# Mutations in a nanobody against a Salmonella tetratricopeptide repeat protein

The nanobody covered a mostly helical surface of a tetratricopeptide repeat protein from Salmonella enterica. Its CDR3 lay across tyrosines and a tryptophan bordered by polar groups, while its CDR2 gathered around a histidine. All structures and all gains or losses in binding described here came from computation, and none was checked by experiment.

Target sequence: NILGYFYLNGKRGIKRDLQKGVQWYELAAAQGNADALINLGEIYYSGTQAPLDYARAFEFFDRAAKMGKSRALNYLAWMYTNGQFVDTDCRKAAELFAQGRTSFADDPHFQVTCEKDRQARAEAVAMREK

Starting nanobody: QVQLVESGGGSVQAGGSLRLSCAASGSTFSINAMGWFRQAPGKEREGVAALITDTGATYYADSVKGRFTVSLDNAKNTVYLQMNSLKPEDTALYYCAADLNKVPFLYFPSLIRYWGQGTQVTVSA

Predicted starting complex, target first:
């Protein structure tokens, strides 16, 4: 979606206009362009070109994931890892990373953040076996 | 409203070392990741190293792993890149980057909100 890019970045003599950029990306998404949904999600997730809004970002990533975009699954998984818009849910995050067929579950940040949940599960299993 | 200022670039012979610094100022308490990118002449900008500020998790491009170390001084809001065993192919303009999210932005460069002006590193054979 080249017009959305131009409006958001102010290229080729087009004045930067957040509202028009978002509108063009939404039109592309309505026509089945899942990459436009990723772009919209990134805009609201990063806060670089619009005020940060995790709820909007999650919605766009979820729509893109349902259209089969594995990058969207990774974004959703990181949102569950960090408790952004949704409560931290390390089991859900791991499921989403697996669906995206990535090794991000081995990521050092994910491992450190989710270590307590993994330890609690391991202790519960050990107690049940005794 | 974060500003990033790099320093420490220069010229060095192959096998030498340099330490880059990037001082962050402004609303720095919102920074959750910091790191380094580089761009050689005629090439695309590439990720070098990054750090998640609250866990200390570090990430490196394969080409620099074992030679470069990224670290953070929280008291000074300054990220460092220690570059050892430098090679001519490390010659590039090095940029400091910072972001508000806790993801490995070397894999998600479109999330990067703040960039420095760059500092030149030149490694001669």
């Amino acid at each position: 979606n080249i017009l959305g890019y131009f409006y958001l970045n102010g290229k080729r003599g087009i004045k930067r206009d957040l509202q028009k950029g978002v509108q063009w990306y939404e039109l592309a998404a309505a026509q089945g362009n899942a990459d436009a949904l990723i772009n919209l999600g990134e805009i609201y997730y990063s806060g670089t070109q619009a005020p940060l809004d995790y709820a909007r970002a999650f919605e766009f990533f979820d729509r893109a994931a349902k259209m089969g975009k594995s990058r969207a699954l990774n974004y959703l998984a990181w949102m569950y890892t960090n408790g952004q818009f949704v409560d931290t849910d390390c089991r859900k995050a791991a499921e989403l990373f697996a669906q995206g067929r990535t090794s991000f579950a081995d990521d050092p940040h994910f491992q450190v953040t989710c270590e307590k949940d993994r330890q609690a599960r391991a202790e519960a299993v050990a107690m049940r076996e005794k | 409203q974060v500003q990033l200022v790099e320093s420490g670039g220069g010229s060095v012979q192959a096998g030498g070392s340099l330490r880059l610094s990037c001082a962050a100022s402004g609303s720095t308490f919102s920074i959750n990741a910091m790191g380094w990118f580089r761009q050689a002449p005629g090439k695309e900008r590439e990720g070098v190293a990054a750090l998640i500020t609250d866990t200390g998790a570090t990430y490196y491009a394969d080409s620099v792993k074992g030679r470069f170390t990224v670290s953070l001084d929280n008291a000074k809001n300054t990220v460092y890149l220690q570059m050892n065993s430098l090679k001519p192919e490390d010659t590039a303009l090095y940029y400091c980057a910072a972001d508000l999210n806790k993801v490995p932005f070397l894999y998600f460069p479109s999330l990067i909100r703040y960039w420095g002006q760059g500092t030149q590193v030149t490694v001669s054979a």

Residues are numbered sequentially along each chain, without an antibody numbering scheme. Each mutant was built on the incumbent, the best design up to that point, and compared with it.

1. Ile112Val, in CDR3, gave a far better predicted binder, which became the incumbent. Both side chains only grazed target Thr48. Elsewhere, binder Asn101 gained a hydrogen bond to target Gln84, and binder Tyr59 lost one to the backbone of target His109. The contacts at position 112 did not explain the gain, although the smaller side chain may have let the loop settle differently.

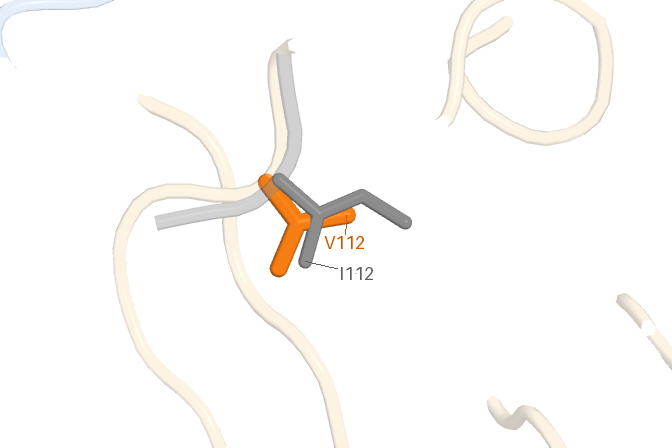
Ile112Val, with the old side chain gray and the new one orange; target residues, blue in the close-ups, were too distant to be drawn here. Here and below, any dashes link polar atoms that lie close in one sampled model; some don't hold up in repeat predictions, and the text doesn't count them.

2. With Thr55Asp in CDR2, the nanobody was a poorer predicted binder. Threonine had hydrogen-bonded to target His109 and rested against both that ring and target Val112. Aspartate kept the hydrogen bond but lost the packing, probably because a carboxylate is a poor substitute for threonine's methyl group beside a nonpolar surface. A new contact between binder Leu111 and target Ser46 did not compensate.

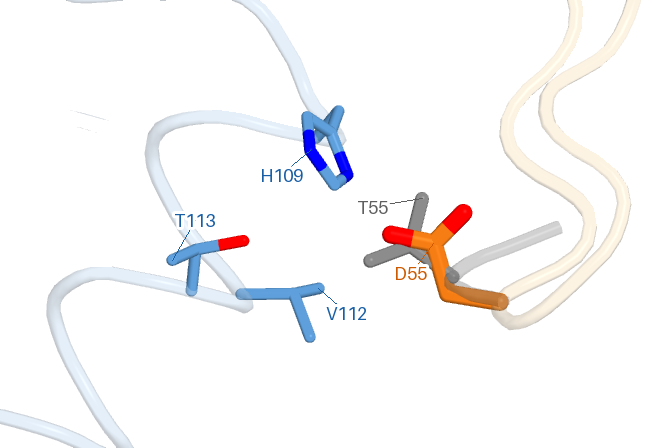
Thr55Asp beside target His109, Val112 and Thr113.

3. The CDR2 mutant Asp54Ala was a far poorer predicted binder. Aspartate had only brushed target His109 and Lys116, and alanine made no lasting contact, so direct contacts did not account for the size of the loss. The aspartate may have shaped the CDR2 turn or supplied a favorable charge near the target lysine.

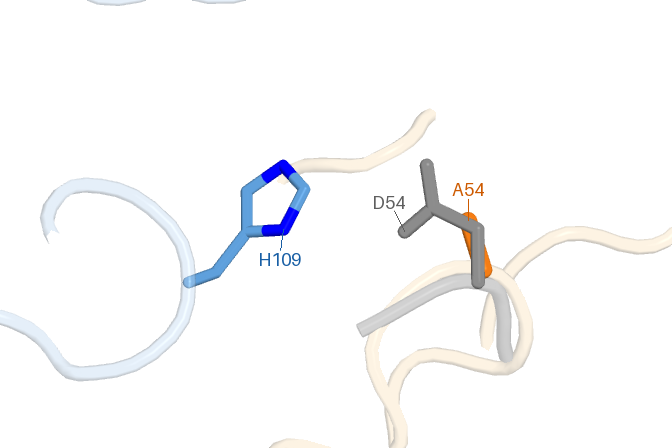
Asp54Ala with target His109.

4. Asp54Arg in CDR2 and Arg113Ser in CDR3 together produced a far poorer predicted binder. The mutant could not be placed reliably on the target. In the incumbent, Asp54 lay near target Lys116, and Arg113 hydrogen-bonded to the backbone of target Gly47 while lying against Thr48. Putting a positive charge near a lysine and shortening the reach to that target loop could each have hurt.

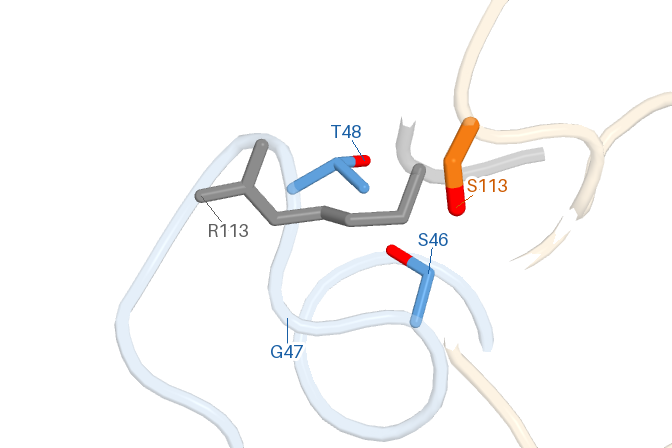
Arg113Ser with target Ser46, Gly47 and Thr48.

5. Val103Leu made the nanobody a poorer predicted binder. This CDR3 valine had sat against target Trp78, and leucine kept that contact while also reaching target Tyr45. The contacts therefore offered no explanation. The compact, beta-branched valine may have suited the loop better, and touching more of the target was not in itself an advantage.

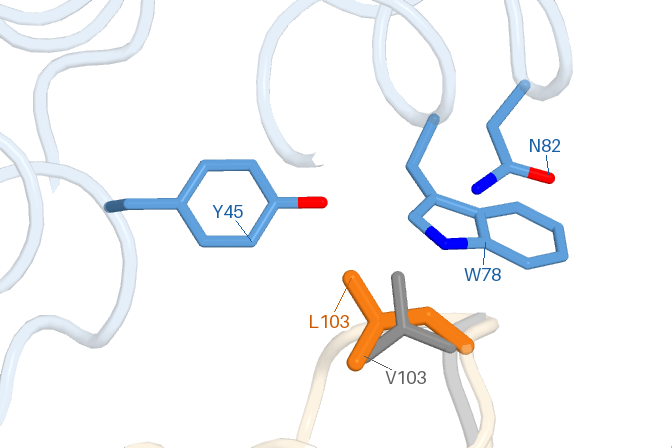
Val103Leu among target Tyr45, Trp78 and Asn82.

6. Combining Phe108Trp and Ser110Glu in CDR3 yielded a far poorer predicted binder, with no dependable model of the complex. Phe108 had nestled among target Asn74, Tyr75, Trp78 and Phe104, and binder Ser110 had hydrogen-bonded to target Glu42. A glutamate facing Glu42 would be expected to repel it, and the larger indole may have crowded the aromatic patch, but the two effects were not separated.

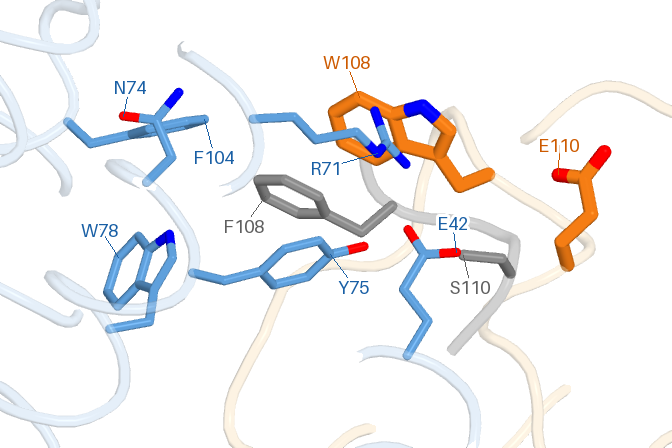
Phe108Trp and Ser110Glu laid onto the earlier design's pose, with target Glu42, Tyr75, Trp78 and Phe104.

7. The CDR3 pair Asn101Ile and Leu111Lys was a far poorer predicted binder, and its position on the target was uncertain. Asn101 had lain against target Tyr45 and hydrogen-bonded to its backbone, as well as to target Tyr54 and Gln84. An isoleucine side chain cannot make such bonds. Lysine, meanwhile, brought a charge to where Leu111 had covered target Tyr45 and Tyr75, so either mutation could have been responsible.

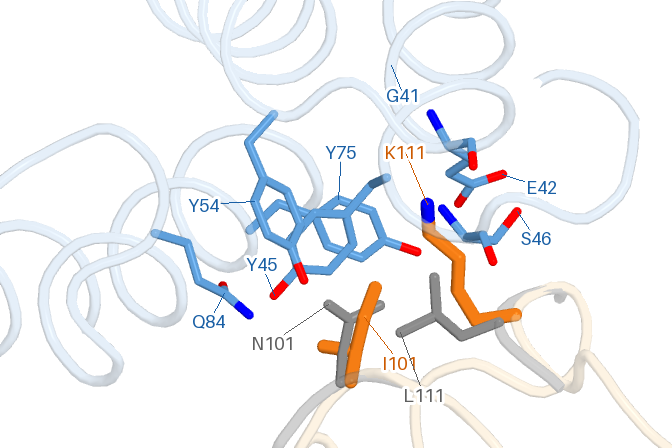
Asn101Ile and Leu111Lys laid onto the earlier design's pose, with target Tyr45, Tyr54, Tyr75 and Gln84.

8. Ile52His with Asp54Glu, both in CDR2, resulted in a far poorer predicted binder. Histidine met target His109 as isoleucine had, while glutamate only skimmed target Lys116 and no longer touched His109. The changes extended to CDR3, where binder Lys102 shifted its packing from target His109 to Asn82 and binder Ser110 lost its hydrogen bond to target Glu42. This suggested that altering CDR2 could disturb how the other loop was seated.

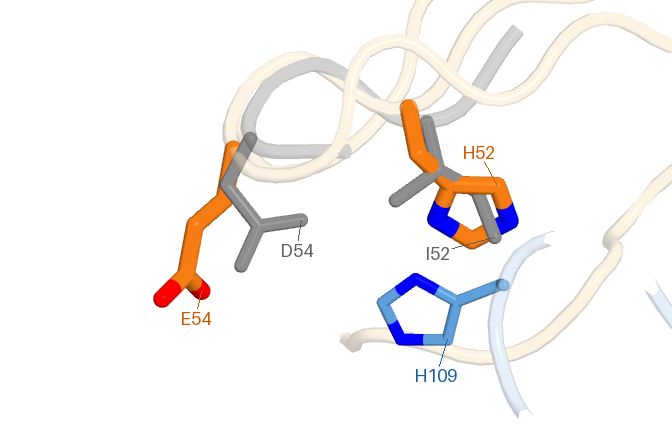
Ile52His and Asp54Glu with target His109.

9. A mutant carrying Ala57Ser in CDR2 and Phe108Leu in CDR3 was a far poorer predicted binder. Serine preserved alanine's packing with target Pro108 and His109 and added a hydrogen bond to the His109 backbone. Leucine, however, kept only Tyr75 of the target residues that phenylalanine had touched, and the bond from binder Ser110 to target Glu42 disappeared. Loss of the broad aromatic face seemed the likelier cause, though it was not tested alone.

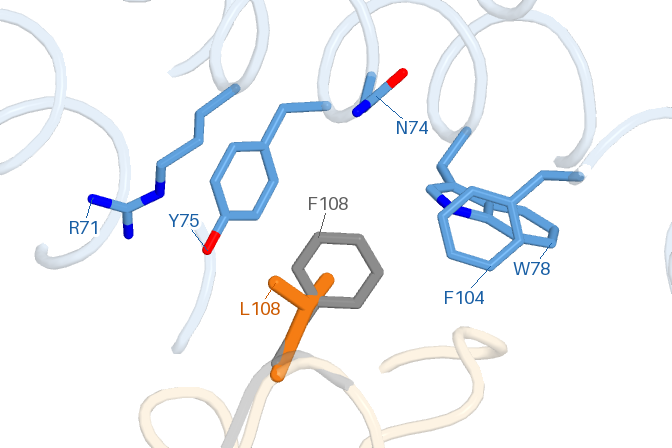
Phe108Leu with target Arg71, Asn74, Tyr75, Trp78 and Phe104.

10. Ser110Met and Arg113Ser, made together in CDR3, left a far poorer predicted binder. Methionine gave up serine's hydrogen bond to target Glu42 for glancing contact with Glu42 and Tyr75. Serine at binder position 113 lost the bond to the backbone of target Gly47 and scarcely reached Thr48. Both polar attachments were gone, with little packing to replace them.

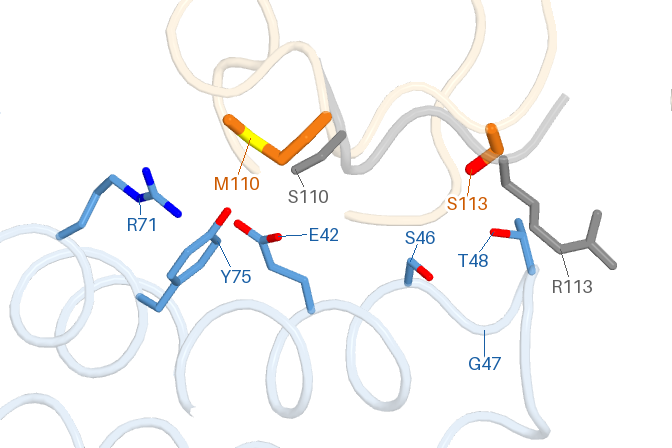
Ser110Met and Arg113Ser with target Glu42, Gly47, Thr48 and Tyr75.

11. Asn101Ser, in CDR3, gave a far poorer predicted binder for which no trustworthy pose emerged. Serine is polar, but its short hydroxyl side chain probably could not span the target's Tyr45 backbone, Tyr54 and Gln84 as asparagine had. As a single mutation, it pointed to a need for the amide's reach and its arrangement of donor and acceptor.

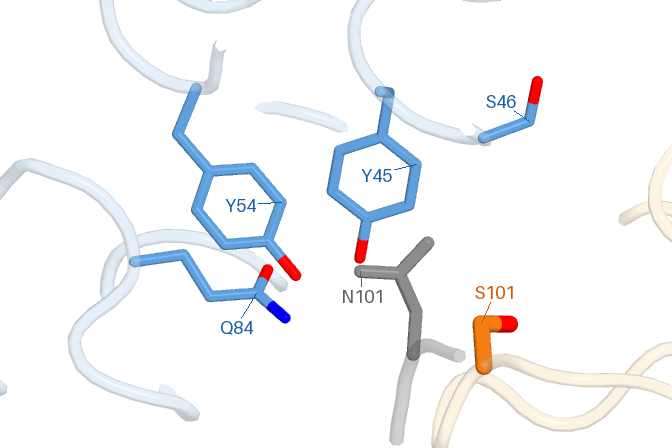
Asn101Ser with target Tyr45, Ser46, Tyr54 and Gln84.

12. When Leu106Phe and Phe108Asp were introduced into CDR3, the result was a far poorer predicted binder. Position 106 made no steady contact before or after. Asp108 formed a salt bridge with target Arg71 but abandoned the packing with Asn74, Tyr75, Trp78 and Phe104. Binder Thr55 also stopped packing against target His109, and binder Lys102 lost backbone hydrogen bonds to target Asn82 and His109. The charge pair apparently could not offset these losses.

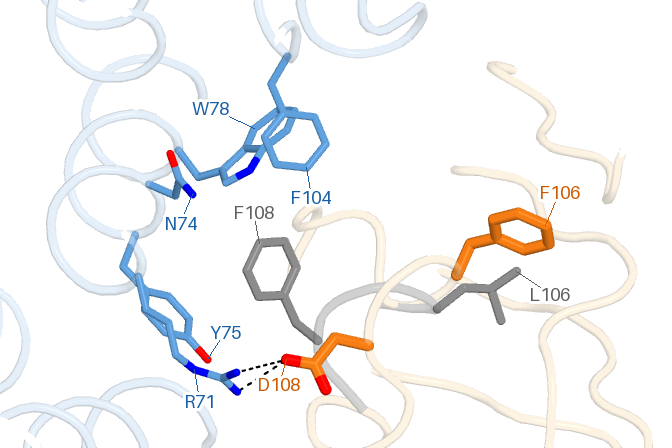
Phe108Asp and Leu106Phe with target Arg71, Tyr75, Trp78 and Phe104.

13. Phe108Tyr and Arg113Lys, both in CDR3, made a better predicted binder, and both were carried forward. Tyrosine no longer touched target Asn74, but it stayed against Tyr75, Trp78 and Phe104 and added a hydrogen bond to Trp78. Lysine retained the bond to the backbone of target Gly47 and lay along both Gly47 and Thr48, while binder Leu111 gained contact with target Ser46. Each mutation kept the old chemistry and added to its contacts, so neither could be credited alone.

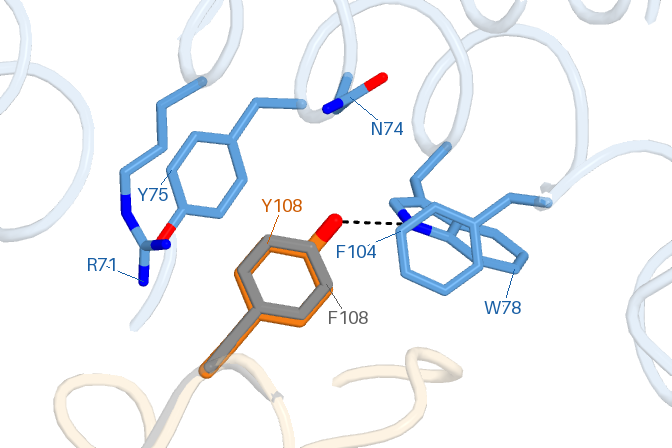
Phe108Tyr with target Arg71, Asn74, Tyr75, Trp78 and Phe104.

14. The CDR3 mutant with Asp99Gly and Lys102Gln was a better predicted binder and replaced the incumbent. Gln102 kept lysine's packing with target Asn82 and His109, and its backbone hydrogen-bonded to His109 as well as Asn82. It also formed a hydrogen bond with target Gln84, a natural partner for another amide. Position 99 had no steady target contact in either form, but glycine could have contributed by changing the loop's conformation.

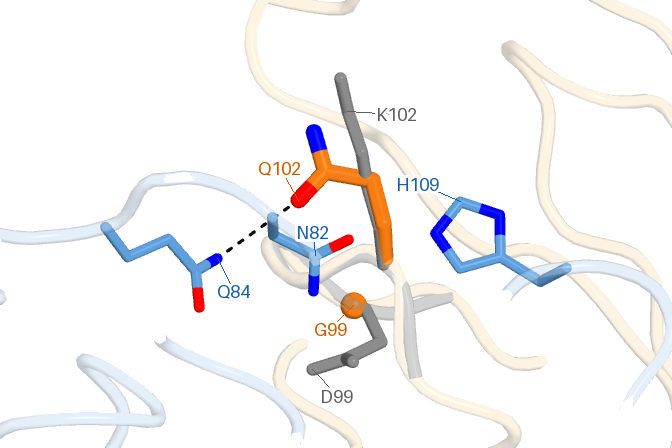
Lys102Gln and Asp99Gly with target Asn82, Gln84 and His109.

15. Tyr59Met, in CDR2, led to a poorer predicted binder. Tyrosine had hydrogen-bonded to target Asp107 and leaned on target Asp107 and Pro108, whereas methionine held no contact. A rigid ring tipped with a hydroxyl seemed to suit the adjacent acid and proline better than a flexible nonpolar chain did.

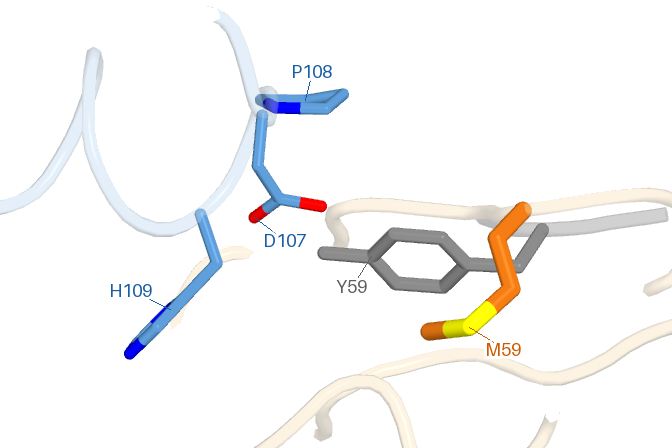
Tyr59Met beside target Asp107, Pro108 and His109.

16. Asn101Leu plus Tyr108Trp in CDR3 was a far poorer predicted binder, and no reliable placement was found. Leucine resembles asparagine in size but could not supply its hydrogen bonds to the target's Tyr45 backbone, Tyr54 and Gln84. Tryptophan may have fitted badly where tyrosine had met target Arg71, Tyr75, Trp78 and Phe104. Given mutant 11, though, losing Asn101 might have been enough.

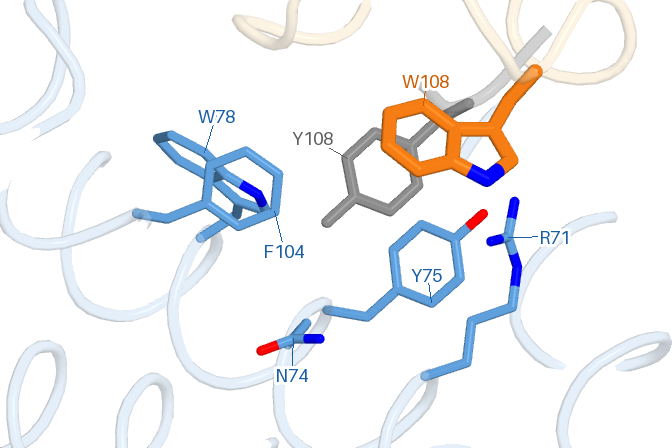
Tyr108Trp laid onto the earlier design's pose, with target Arg71, Tyr75, Trp78 and Phe104.

17. Thr55Ala in CDR2 produced a poorer predicted binder. Alanine lost threonine's hydrogen bond to target His109 and its packing with target Val112, leaving only a faint contact with the histidine. Binder Ser110 gained a hydrogen bond to target Tyr75, which did not make up the difference. Together with Thr55Asp, this suggested that threonine was favored for offering both a hydroxyl and a methyl group.

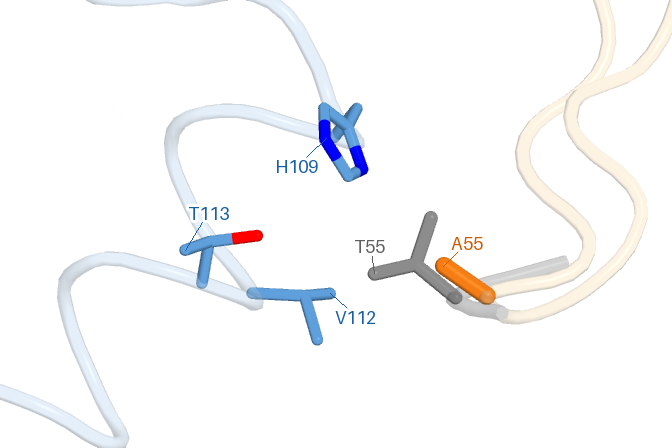
Thr55Ala beside target His109, Val112 and Thr113.

18. With Ala57Thr in CDR2 and Lys113Met in CDR3, the nanobody was a far poorer predicted binder and adopted a different pose. Ala57 had fitted against target Pro108 and His109, but threonine made no stable contact. Methionine lay against target Glu42, whereas lysine had engaged Gly47 and Thr48. Extra bulk at binder position 57 or the missing hydrogen-bond donor at 113 could have caused the shift.

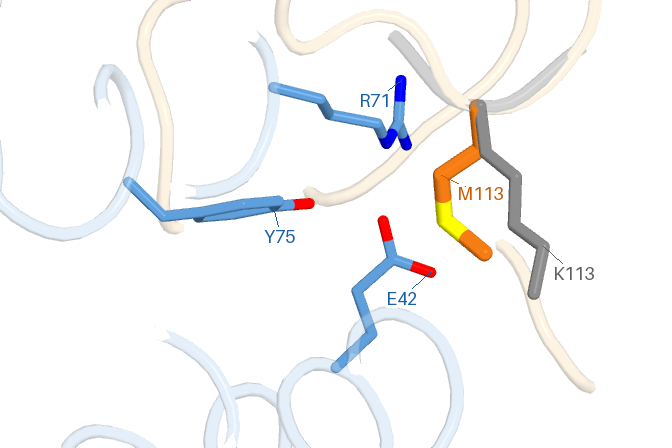
Lys113Met with the old binder laid onto the new pose, showing target Glu42, Arg71 and Tyr75.

The best design overall was mutant 14, a far better predicted binder than the starting nanobody, with a confidently modelled interface. It carried Asp99Gly, Lys102Gln, Phe108Tyr, Ile112Val and Arg113Lys.

Final sequence: QVQLVESGGGSVQAGGSLRLSCAASGSTFSINAMGWFRQAPGKEREGVAALITDTGATYYADSVKGRFTVSLDNAKNTVYLQMNSLKPEDTALYYCAAGLNQVPFLYYPSLVKYWGQGTQVTVSA

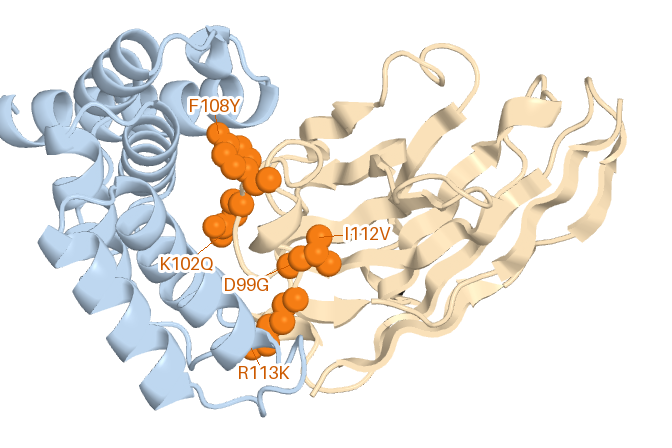
The final complex, with the target pale blue, the binder pale orange and the side chains that differ from the start shown as orange spheres.

The predictions favored a CDR3 that covered the target's aromatic patch of Tyr45, Tyr75, Trp78 and Phe104. In the best design, binder Tyr108 did this alongside the nonpolar Val103, Pro104 and Leu111. Valine was preferred to leucine at 103. Mutants with leucine, aspartate or tryptophan at 108 fared badly, although each carried a second mutation.

Around that patch, the predictions favored well-placed hydrogen bonds. The clearest case was binder Asn101, which bridged target Tyr45, Tyr54 and Gln84. Paired mutations also supported binder Gln102 near target Gln84, a small hydroxyl at binder 110 facing target Glu42, and a long donor such as lysine or arginine at binder 113 reaching the backbone of target Gly47. At binder 112, valine was strongly preferred to isoleucine despite hardly touching the target.

In CDR2, the favored arrangement kept binder Ile52, Thr55 and a small Ala57 around target His109, with binder Tyr59 on target Asp107 and Pro108. The predictions argued against trading close packing for an isolated polar contact, against replacing hydrogen-bonding side chains with nonpolar or much shorter ones, and against treating a lightly contacting residue such as binder Asp54 as free to change.